# Fitting a nanobody to a DUF4878 protein

The surface we are looking at is a largely nonpolar patch on a DUF4878 domain-containing protein from Niveispirillum, where a helix lies beside strands and loops. A nanobody covers it with its binding loops and part of its framework.

The target: MKMTTMGGRMLAAVSLLALAGCGGEPSEGDMRDALQAQIDQANKMAAAYGATGAKTVLEDFKKVGCAKAEGTAAYACTVTVRMKGPMVDASGTTEMRFAKGEDGWVVVQ

The starting nanobody: QLQLVESGGGLVQAGGSMRLSCAASRNIINYSIGWHRQAPGKQRELVAKIFETTATYADSVKGRFTISRDNTKNTVYLQMNSLKVEDTAVYYCAALHITTMPYYWGQGTQVTVSS

Here is the predicted structure of the unmutated complex.
Amino acid sequence: MKMTTMGGRMLAAVSLLALAGCGGEPSEGDMRDALQAQIDQANKMAAAYGATGAKTVLEDFKKVGCAKAEGTAAYACTVTVRMKGPMVDASGTTEMRFAKGEDGWVVVQ
Amino acid sequence: QLQLVESGGGLVQAGGSMRLSCAASRNIINYSIGWHRQAPGKQRELVAKIFETTATYADSVKGRFTISRDNTKNTVYLQMNSLKVEDTAVYYCAALHITTMPYYWGQGTQVTVSS
Repeated sequence: MKMTTMGGRMLAAVSLLALAGCGGEPSEGDMRDALQAQIDQANKMAAAYGATGAKTVLEDFKKVGCAKAEGTAAYACTVTVRMKGPMVDASGTTEMRFAKGEDGWVVVQ
Repeated sequence: QLQLVESGGGLVQAGGSMRLSCAASRNIINYSIGWHRQAPGKQRELVAKIFETTATYADSVKGRFTISRDNTKNTVYLQMNSLKVEDTAVYYCAALHITTMPYYWGQGTQVTVSS
């Protein structure tokens, strides 16, 4: 009489939690796209108010680096930007904050 | 969430002076603030802008208009001197946050310059 008994051995499953995150911070493209979206919205609002001559253009954007803002989901990033327009004429290195929203990265205060 | 309220408009004779105020509901340190004007049947035009201490002006008002700001009062001023009939318009205050780029507009104040 042979009964095939499945042994009572429990194989310990080692669950390796892969912490997927290539830094988790925004890329240069993510940050540029987030800022460009805000500029497009500002230009659209200015045009809707009849102020079409107040257009802002993003001429250059470079990522220098990011650090996670402690206690938040935002990143404090150092960027080099050039923006030109009658309301904004800025060129240089500054800090901007970015957070991941539902539809991509956004600039936050 | 930034609210802007213009004041100081009214009737003035050509050659006269007038000072407009734009009161903001919160601090304006990181904002570029501009005065725009709109005459009947025309597009709204920027006449003066200030960010930090740097001001720029439209050619039509250079030497006659001065923009200034008081960050402790969250207020921007437009001093208008040597007024001309052509300066008659509704004057709007506008603010643009320089890094997040939301744009805010006031409701406007009428300036009428009579000959």

All structures and outcomes here are computed predictions, not measurements. Numbering runs sequentially along each chain, without an antibody scheme.

At the start, the binder's third loop, CDR3, stretches from the target's helix at Gln38 and Ala42 to its strands at Met96 and Val107. Several binder residues surround target Met87, and the framework meets target Tyr49.

## CDR3 and the Met87 loop

Our first candidate changes methionine 101 to alanine, and scoring suggests unchanged binding. This CDR3 methionine rests against target Gln38, Ile39 and Met83. Alanine keeps the latter two, so the long side chain seems dispensable. The starting design stays.

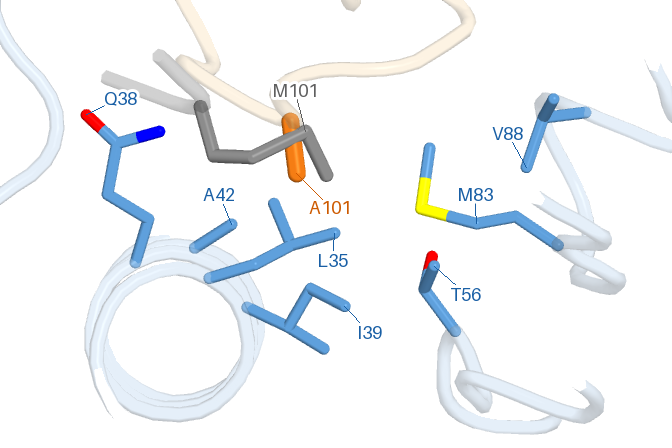
Methionine 101 to alanine, with the old side chain gray, the new one orange, and target residues including Gln38, Ile39 and Met83 blue. These views use one predicted model apiece and draw its polar contacts as dashes; the description keeps to bonds found in a majority of the models.

My guess from the modelling is that glycine 34 to alanine weakens binding. This CDR1 glycine only grazes target Met87, and with alanine the nanobody cannot be placed reliably. There may be no room for a methyl group.

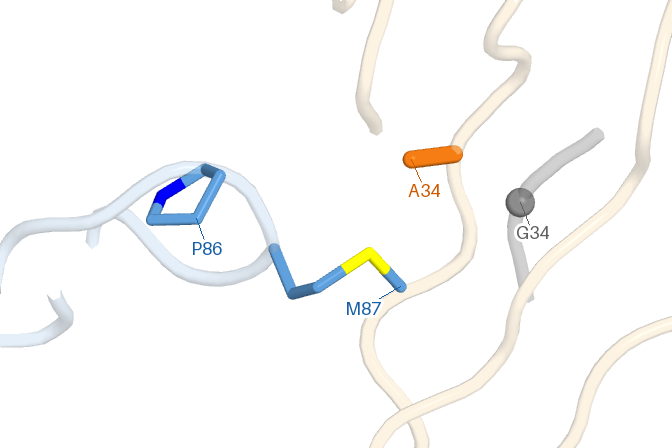
Glycine 34 to alanine, with target Pro86 and Met87.

Changing threonine 99 to serine is predicted to weaken binding. The CDR3 threonine lies against target Met96, while the serine version finds no convincing position. The contacts leave the cause open.

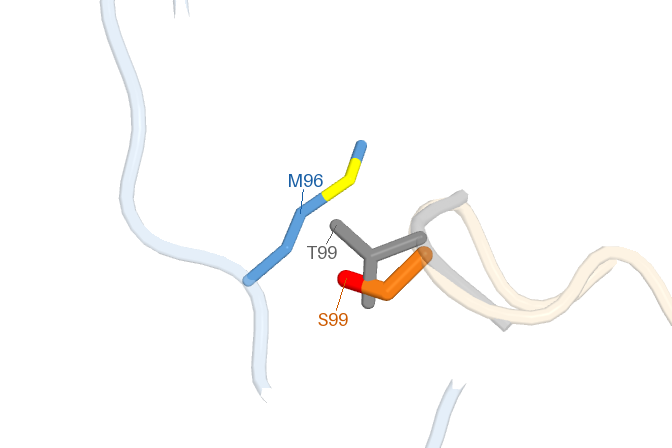
Threonine 99 to serine, laid onto the earlier design's pose, with target Met96.

Now histidine 97 to asparagine together with proline 102 to glutamine, both in CDR3: a far better predicted binder than the best design so far. Position 97 eases away from target Gln109, and position 102, previously without a steady partner, brushes target Gln38. The backbone of binder Thr100 also gains a hydrogen bond to that glutamine. The loop may be resettling, though this candidate cannot tell us which edit matters. We carry both forward.

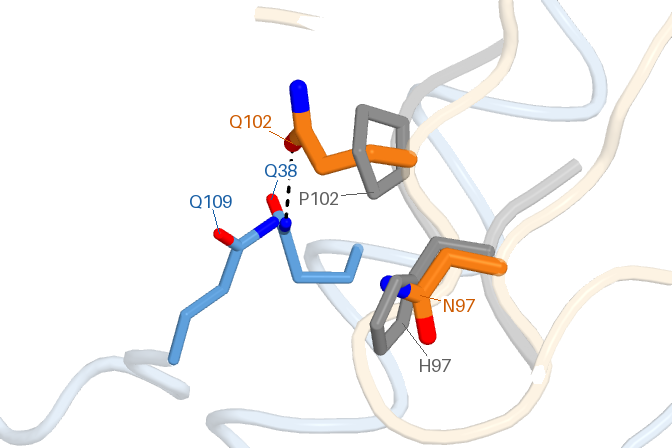
Histidine 97 to asparagine and proline 102 to glutamine, with target Gln38 and Gln109.

In our computational screen, methionine 101 to alanine on this new background is predicted to strengthen binding. Alanine holds target Gln38 and Ile39 and releases Met83, while binder Tyr103 regains target Met87. We keep it. The same edit was neutral earlier, so its value appears to depend on its neighbors.

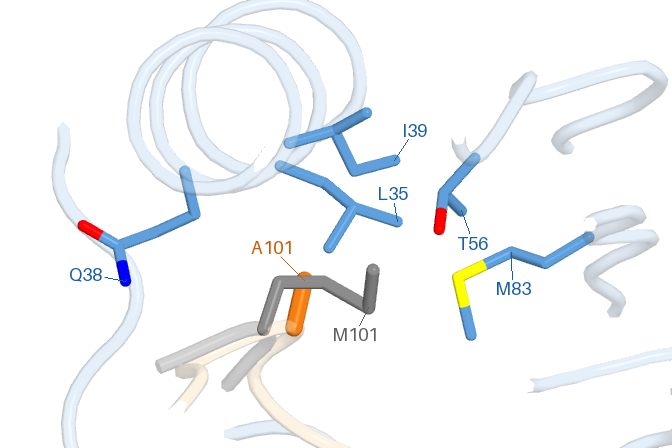
Methionine 101 to alanine, with target Gln38, Ile39 and Met83.

Set against the best design so far, returning asparagine 97 to histidine roughly matches it in predicted binding. A faint contact with target Gln109 gives way to one with target Met83, and nearby loop contacts shuffle. This points to glutamine 102 as the more useful half of the earlier pair. Asparagine stays.

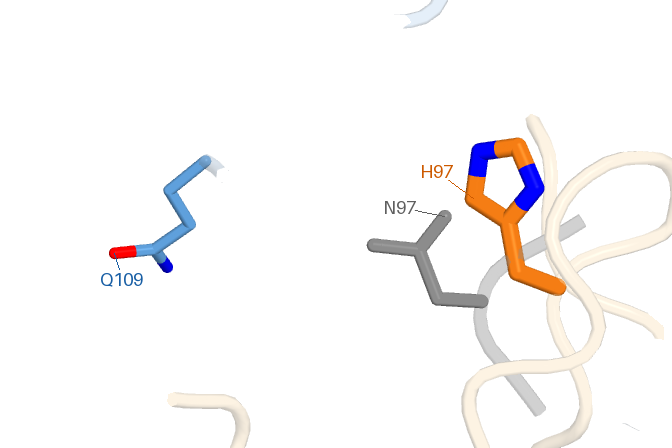
Asparagine 97 to histidine, with target Gln109.

## CDR2 and the target's amino terminus

Scoring glutamate 52 to tyrosine suggests far poorer binding. The CDR2 glutamate just reaches target Lys2, whereas tyrosine has no lasting partner, and binder Trp105 loses target Met45. Losing a negative charge near lysine could matter, but so faint a contact hardly explains so large a drop.

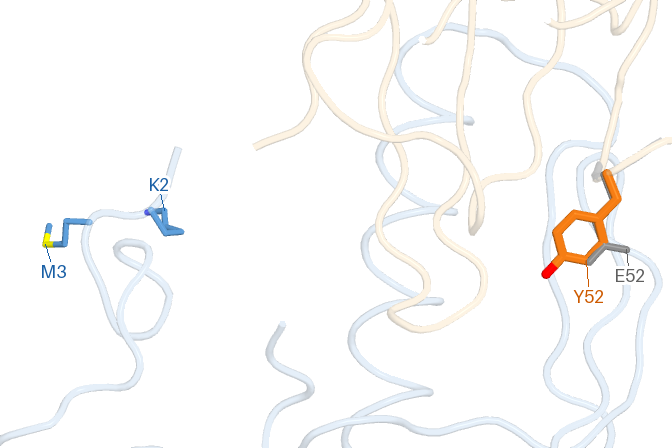
Glutamate 52 to tyrosine, with target Lys2 and Met3.

I expect from the calculation that glutamate 52 to tryptophan greatly weakens binding. The light touch on target Lys2 gives way to a complex too uncertain to read. Both aromatic replacements remove charge and add bulk, and either could be responsible. We keep glutamate.

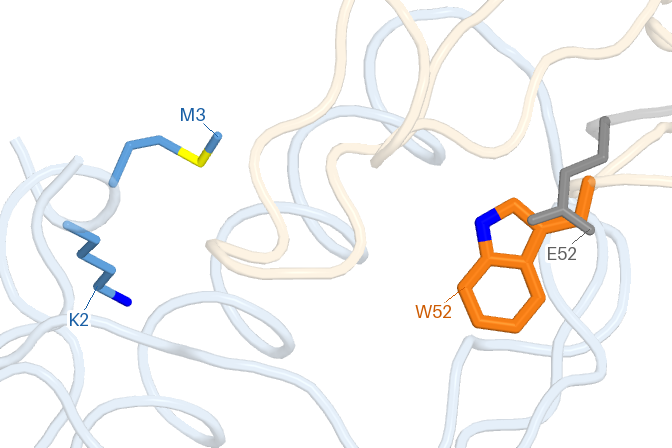
Glutamate 52 to tryptophan, with target Lys2 and Met3.

## CDR3 between helix and strands

Changing threonine 100 to glutamate along with tyrosine 103 to tryptophan is predicted to weaken binding sharply. Beforehand, the threonine sits against target Val107 and Gln109, and the tyrosine against target Ala42 and Met87. Afterward, no dependable arrangement emerges. A charge beside valine or a larger ring against the helix could each be costly, and we cannot separate them.

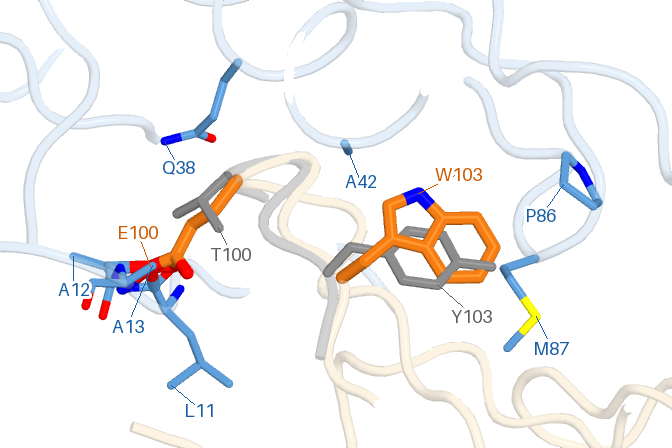
Threonine 100 to glutamate and tyrosine 103 to tryptophan, with target Gln38, Ala42, Pro86 and Met87.

Now leucine 96 to phenylalanine: likely a better binder than the best design so far, by prediction. At the base of CDR3, leucine touches target Met87 and Val88. Phenylalanine keeps both and extends to target Thr56 and Met83, although binder Leu46 loses target Pro86. The ring plausibly fills this mostly nonpolar space more completely, and we carry it forward.

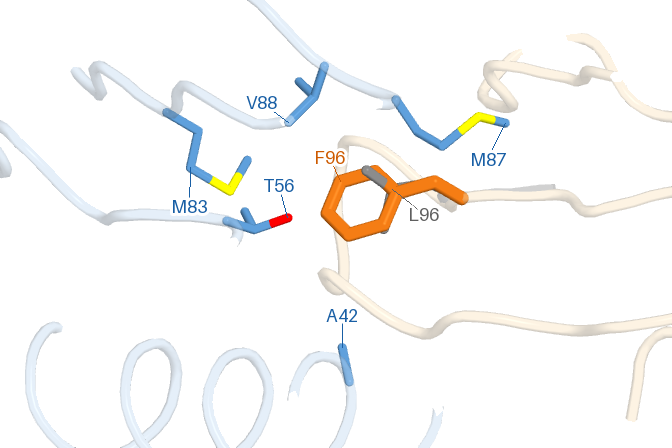
Leucine 96 to phenylalanine, with target Thr56, Met83, Met87 and Val88.

In our screen, threonine 99 to asparagine is predicted to leave binding about the same. Light contacts along the target's strands become hydrogen bonds to its Thr94 and the backbone of its Glu95. Such bonds may only repay the cost of taking polar groups out of water. Threonine stays.

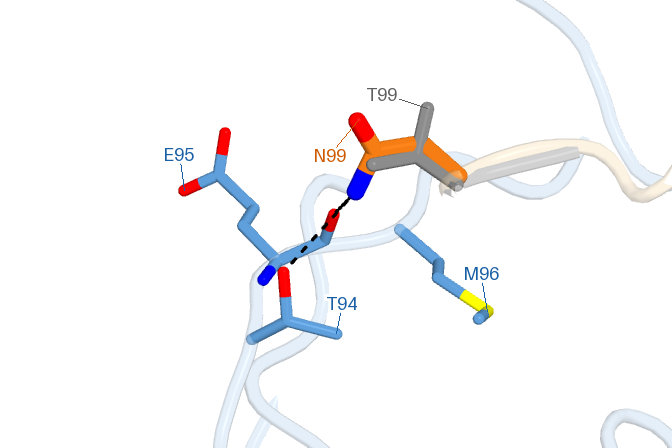
Threonine 99 to asparagine, with target Thr94, Glu95 and Met96.

Against the best design so far, returning glutamine 102 to proline falls far behind in computed binding. Glutamine by now rests on target Gln38, and with proline the binder has no trustworthy placement. Proline restricts the backbone and removes the side-chain amide, so loop shape and contact may both matter. This reversal supports keeping glutamine.

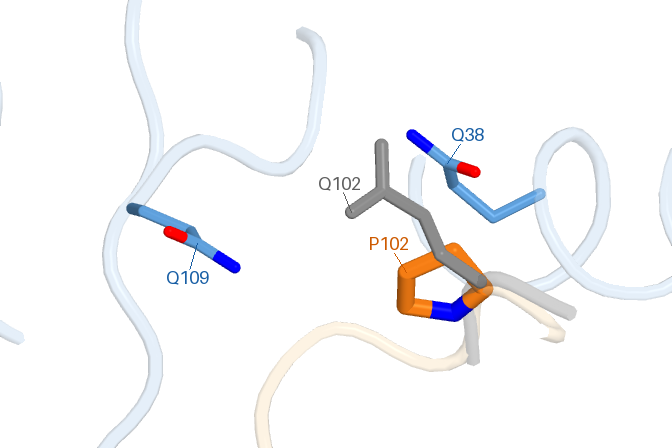
Glutamine 102 to proline, with target Gln38 and Gln109.

## The helix face and the neighboring loop

Scoring tyrosine 103 to isoleucine suggests poorer binding. Both side chains reach target Ala42 and Met87. Elsewhere, binder Lys49 gains a hydrogen bond to the backbone of target Gly85, but binder Gln102 loses target Gln38 and binder Trp105 loses target Ala51. Isoleucine branches close to the backbone, which may disturb its neighbors.

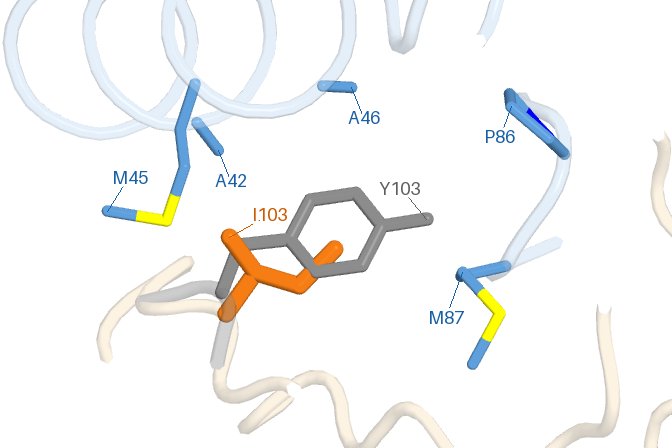
Tyrosine 103 to isoleucine, with target Ala42, Met45 and Met87.

My reading of the prediction is that serine 32 to leucine weakens binding severely. This CDR1 serine forms a hydrogen bond with the backbone of target Met87, and the leucine version yields no reliable complex. Leucine's side chain is bulkier and cannot make that bond, so a small polar group probably suits this spot.

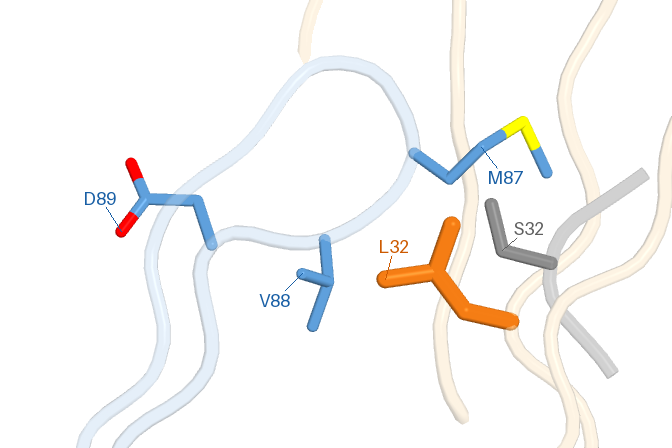
Serine 32 to leucine, with target Met87, Val88 and Asp89.

Changing alanine 101 to valine weakens modelled binding. Valine keeps target Gln38 and Ile39, adds target Leu35 and Met83, and bonds to Gln38 through its backbone. Yet the binder's Phe96, Thr100 and Gln102 lose the target's Met83, Val107 and Gln38, respectively. The extra bulk seems to gain local contact at the expense of the surrounding loop.

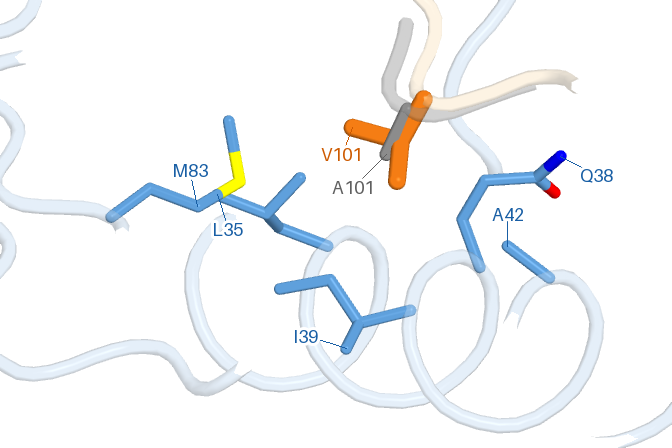
Alanine 101 to valine, with target Leu35, Gln38, Ile39 and Met83.

Now alanine 101 to leucine with glutamine 102 to lysine: a far poorer predicted binder than the best design so far. Lysine still meets target Gln38. Leucine, like valine, adds target Leu35 and Met83, while binder Phe96 again loses that methionine. Crowding is plausible, but the new charge could also contribute. Neither edit is kept.

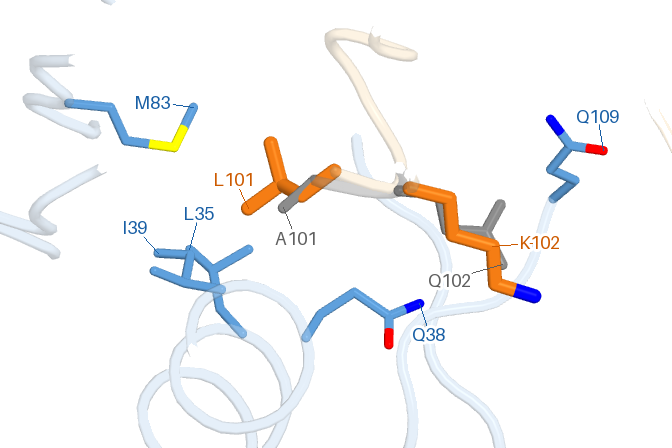
Alanine 101 to leucine and glutamine 102 to lysine, with target Leu35, Gln38, Ile39 and Met83.

In our screen, tyrosine 103 to alanine is predicted to strengthen binding. Even without the ring, this position touches target Ala42 and Met87. Binder His36 moves from target Met87 to Pro86, and binder Ser32 picks up target Val88. Binder Lys49 leaves target Met87 and switches its hydrogen bond from the backbone of target Pro86 to that of Gly85. A small side chain may let this target loop settle differently. We keep alanine.

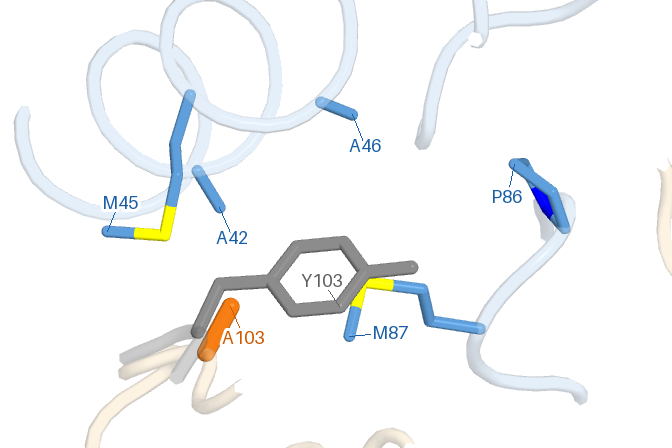
Tyrosine 103 to alanine, with target Ala42, Pro86 and Met87.

Compared with the best design so far, alanine 103 to phenylalanine is expected to bind far less well. The ring keeps target Ala42 and Met87 and adds Ala46. However, binder His36 and Lys49 return to target Met87, and target Val88 loses its contact with binder Ser32 and its hydrogen bond from binder Lys49. Restoring a ring appears to undo much of the rearrangement, so alanine stays.

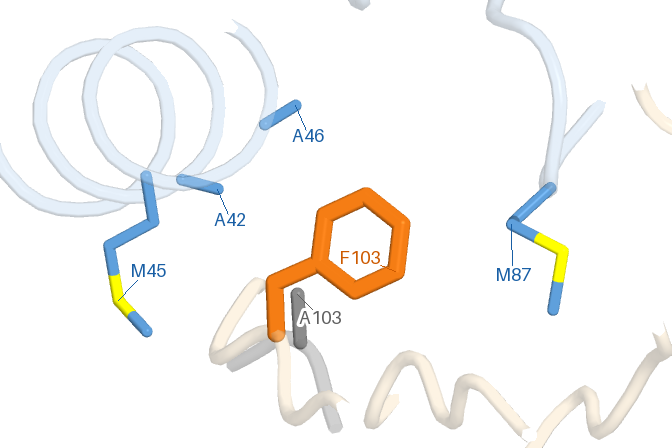
Alanine 103 to phenylalanine, with target Ala42, Ala46 and Met87.

## The whole interface

The best design overall: QLQLVESGGGLVQAGGSMRLSCAASRNIINYSIGWHRQAPGKQRELVAKIFETTATYADSVKGRFTISRDNTKNTVYLQMNSLKVEDTAVYYCAAFNITTAQAYWGQGTQVTVSS

It carries leucine 96 to phenylalanine, histidine 97 to asparagine, methionine 101 to alanine, proline 102 to glutamine and tyrosine 103 to alanine, all in CDR3. It is predicted to bind far better than the start, and its interface is modelled with confidence.

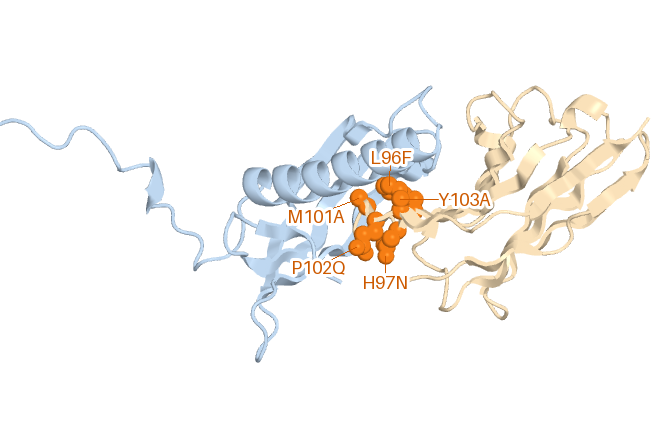
The final complex, with the target pale blue, the binder pale orange, and side chains that differ from the start as orange spheres.

So what does this target want? The predictions favor a binder with an aromatic ring at 96, reaching target Met83, Met87 and Val88, and small alanines at 101 and 103, facing the helix. They favor glutamine over proline at 102 and accept asparagine or histidine at 97. Position 99 takes threonine or asparagine, but fares worse with serine.

Around that core, binder Ser32 and Lys49 offer hydrogen bonds to the target's backbone near Met87, and binder Thr100 rests on target Val107. The framework's Arg44 and Trp105 cover target Tyr49, though like Lys49 they go unvaried here.

In the binder, the predictions argue against enlarging Gly34, putting leucine at 32, placing aromatics at 52, or adding bulk at 101 and 103. On this surface, they favor a larger side chain only where the rest of the loop can keep its fit.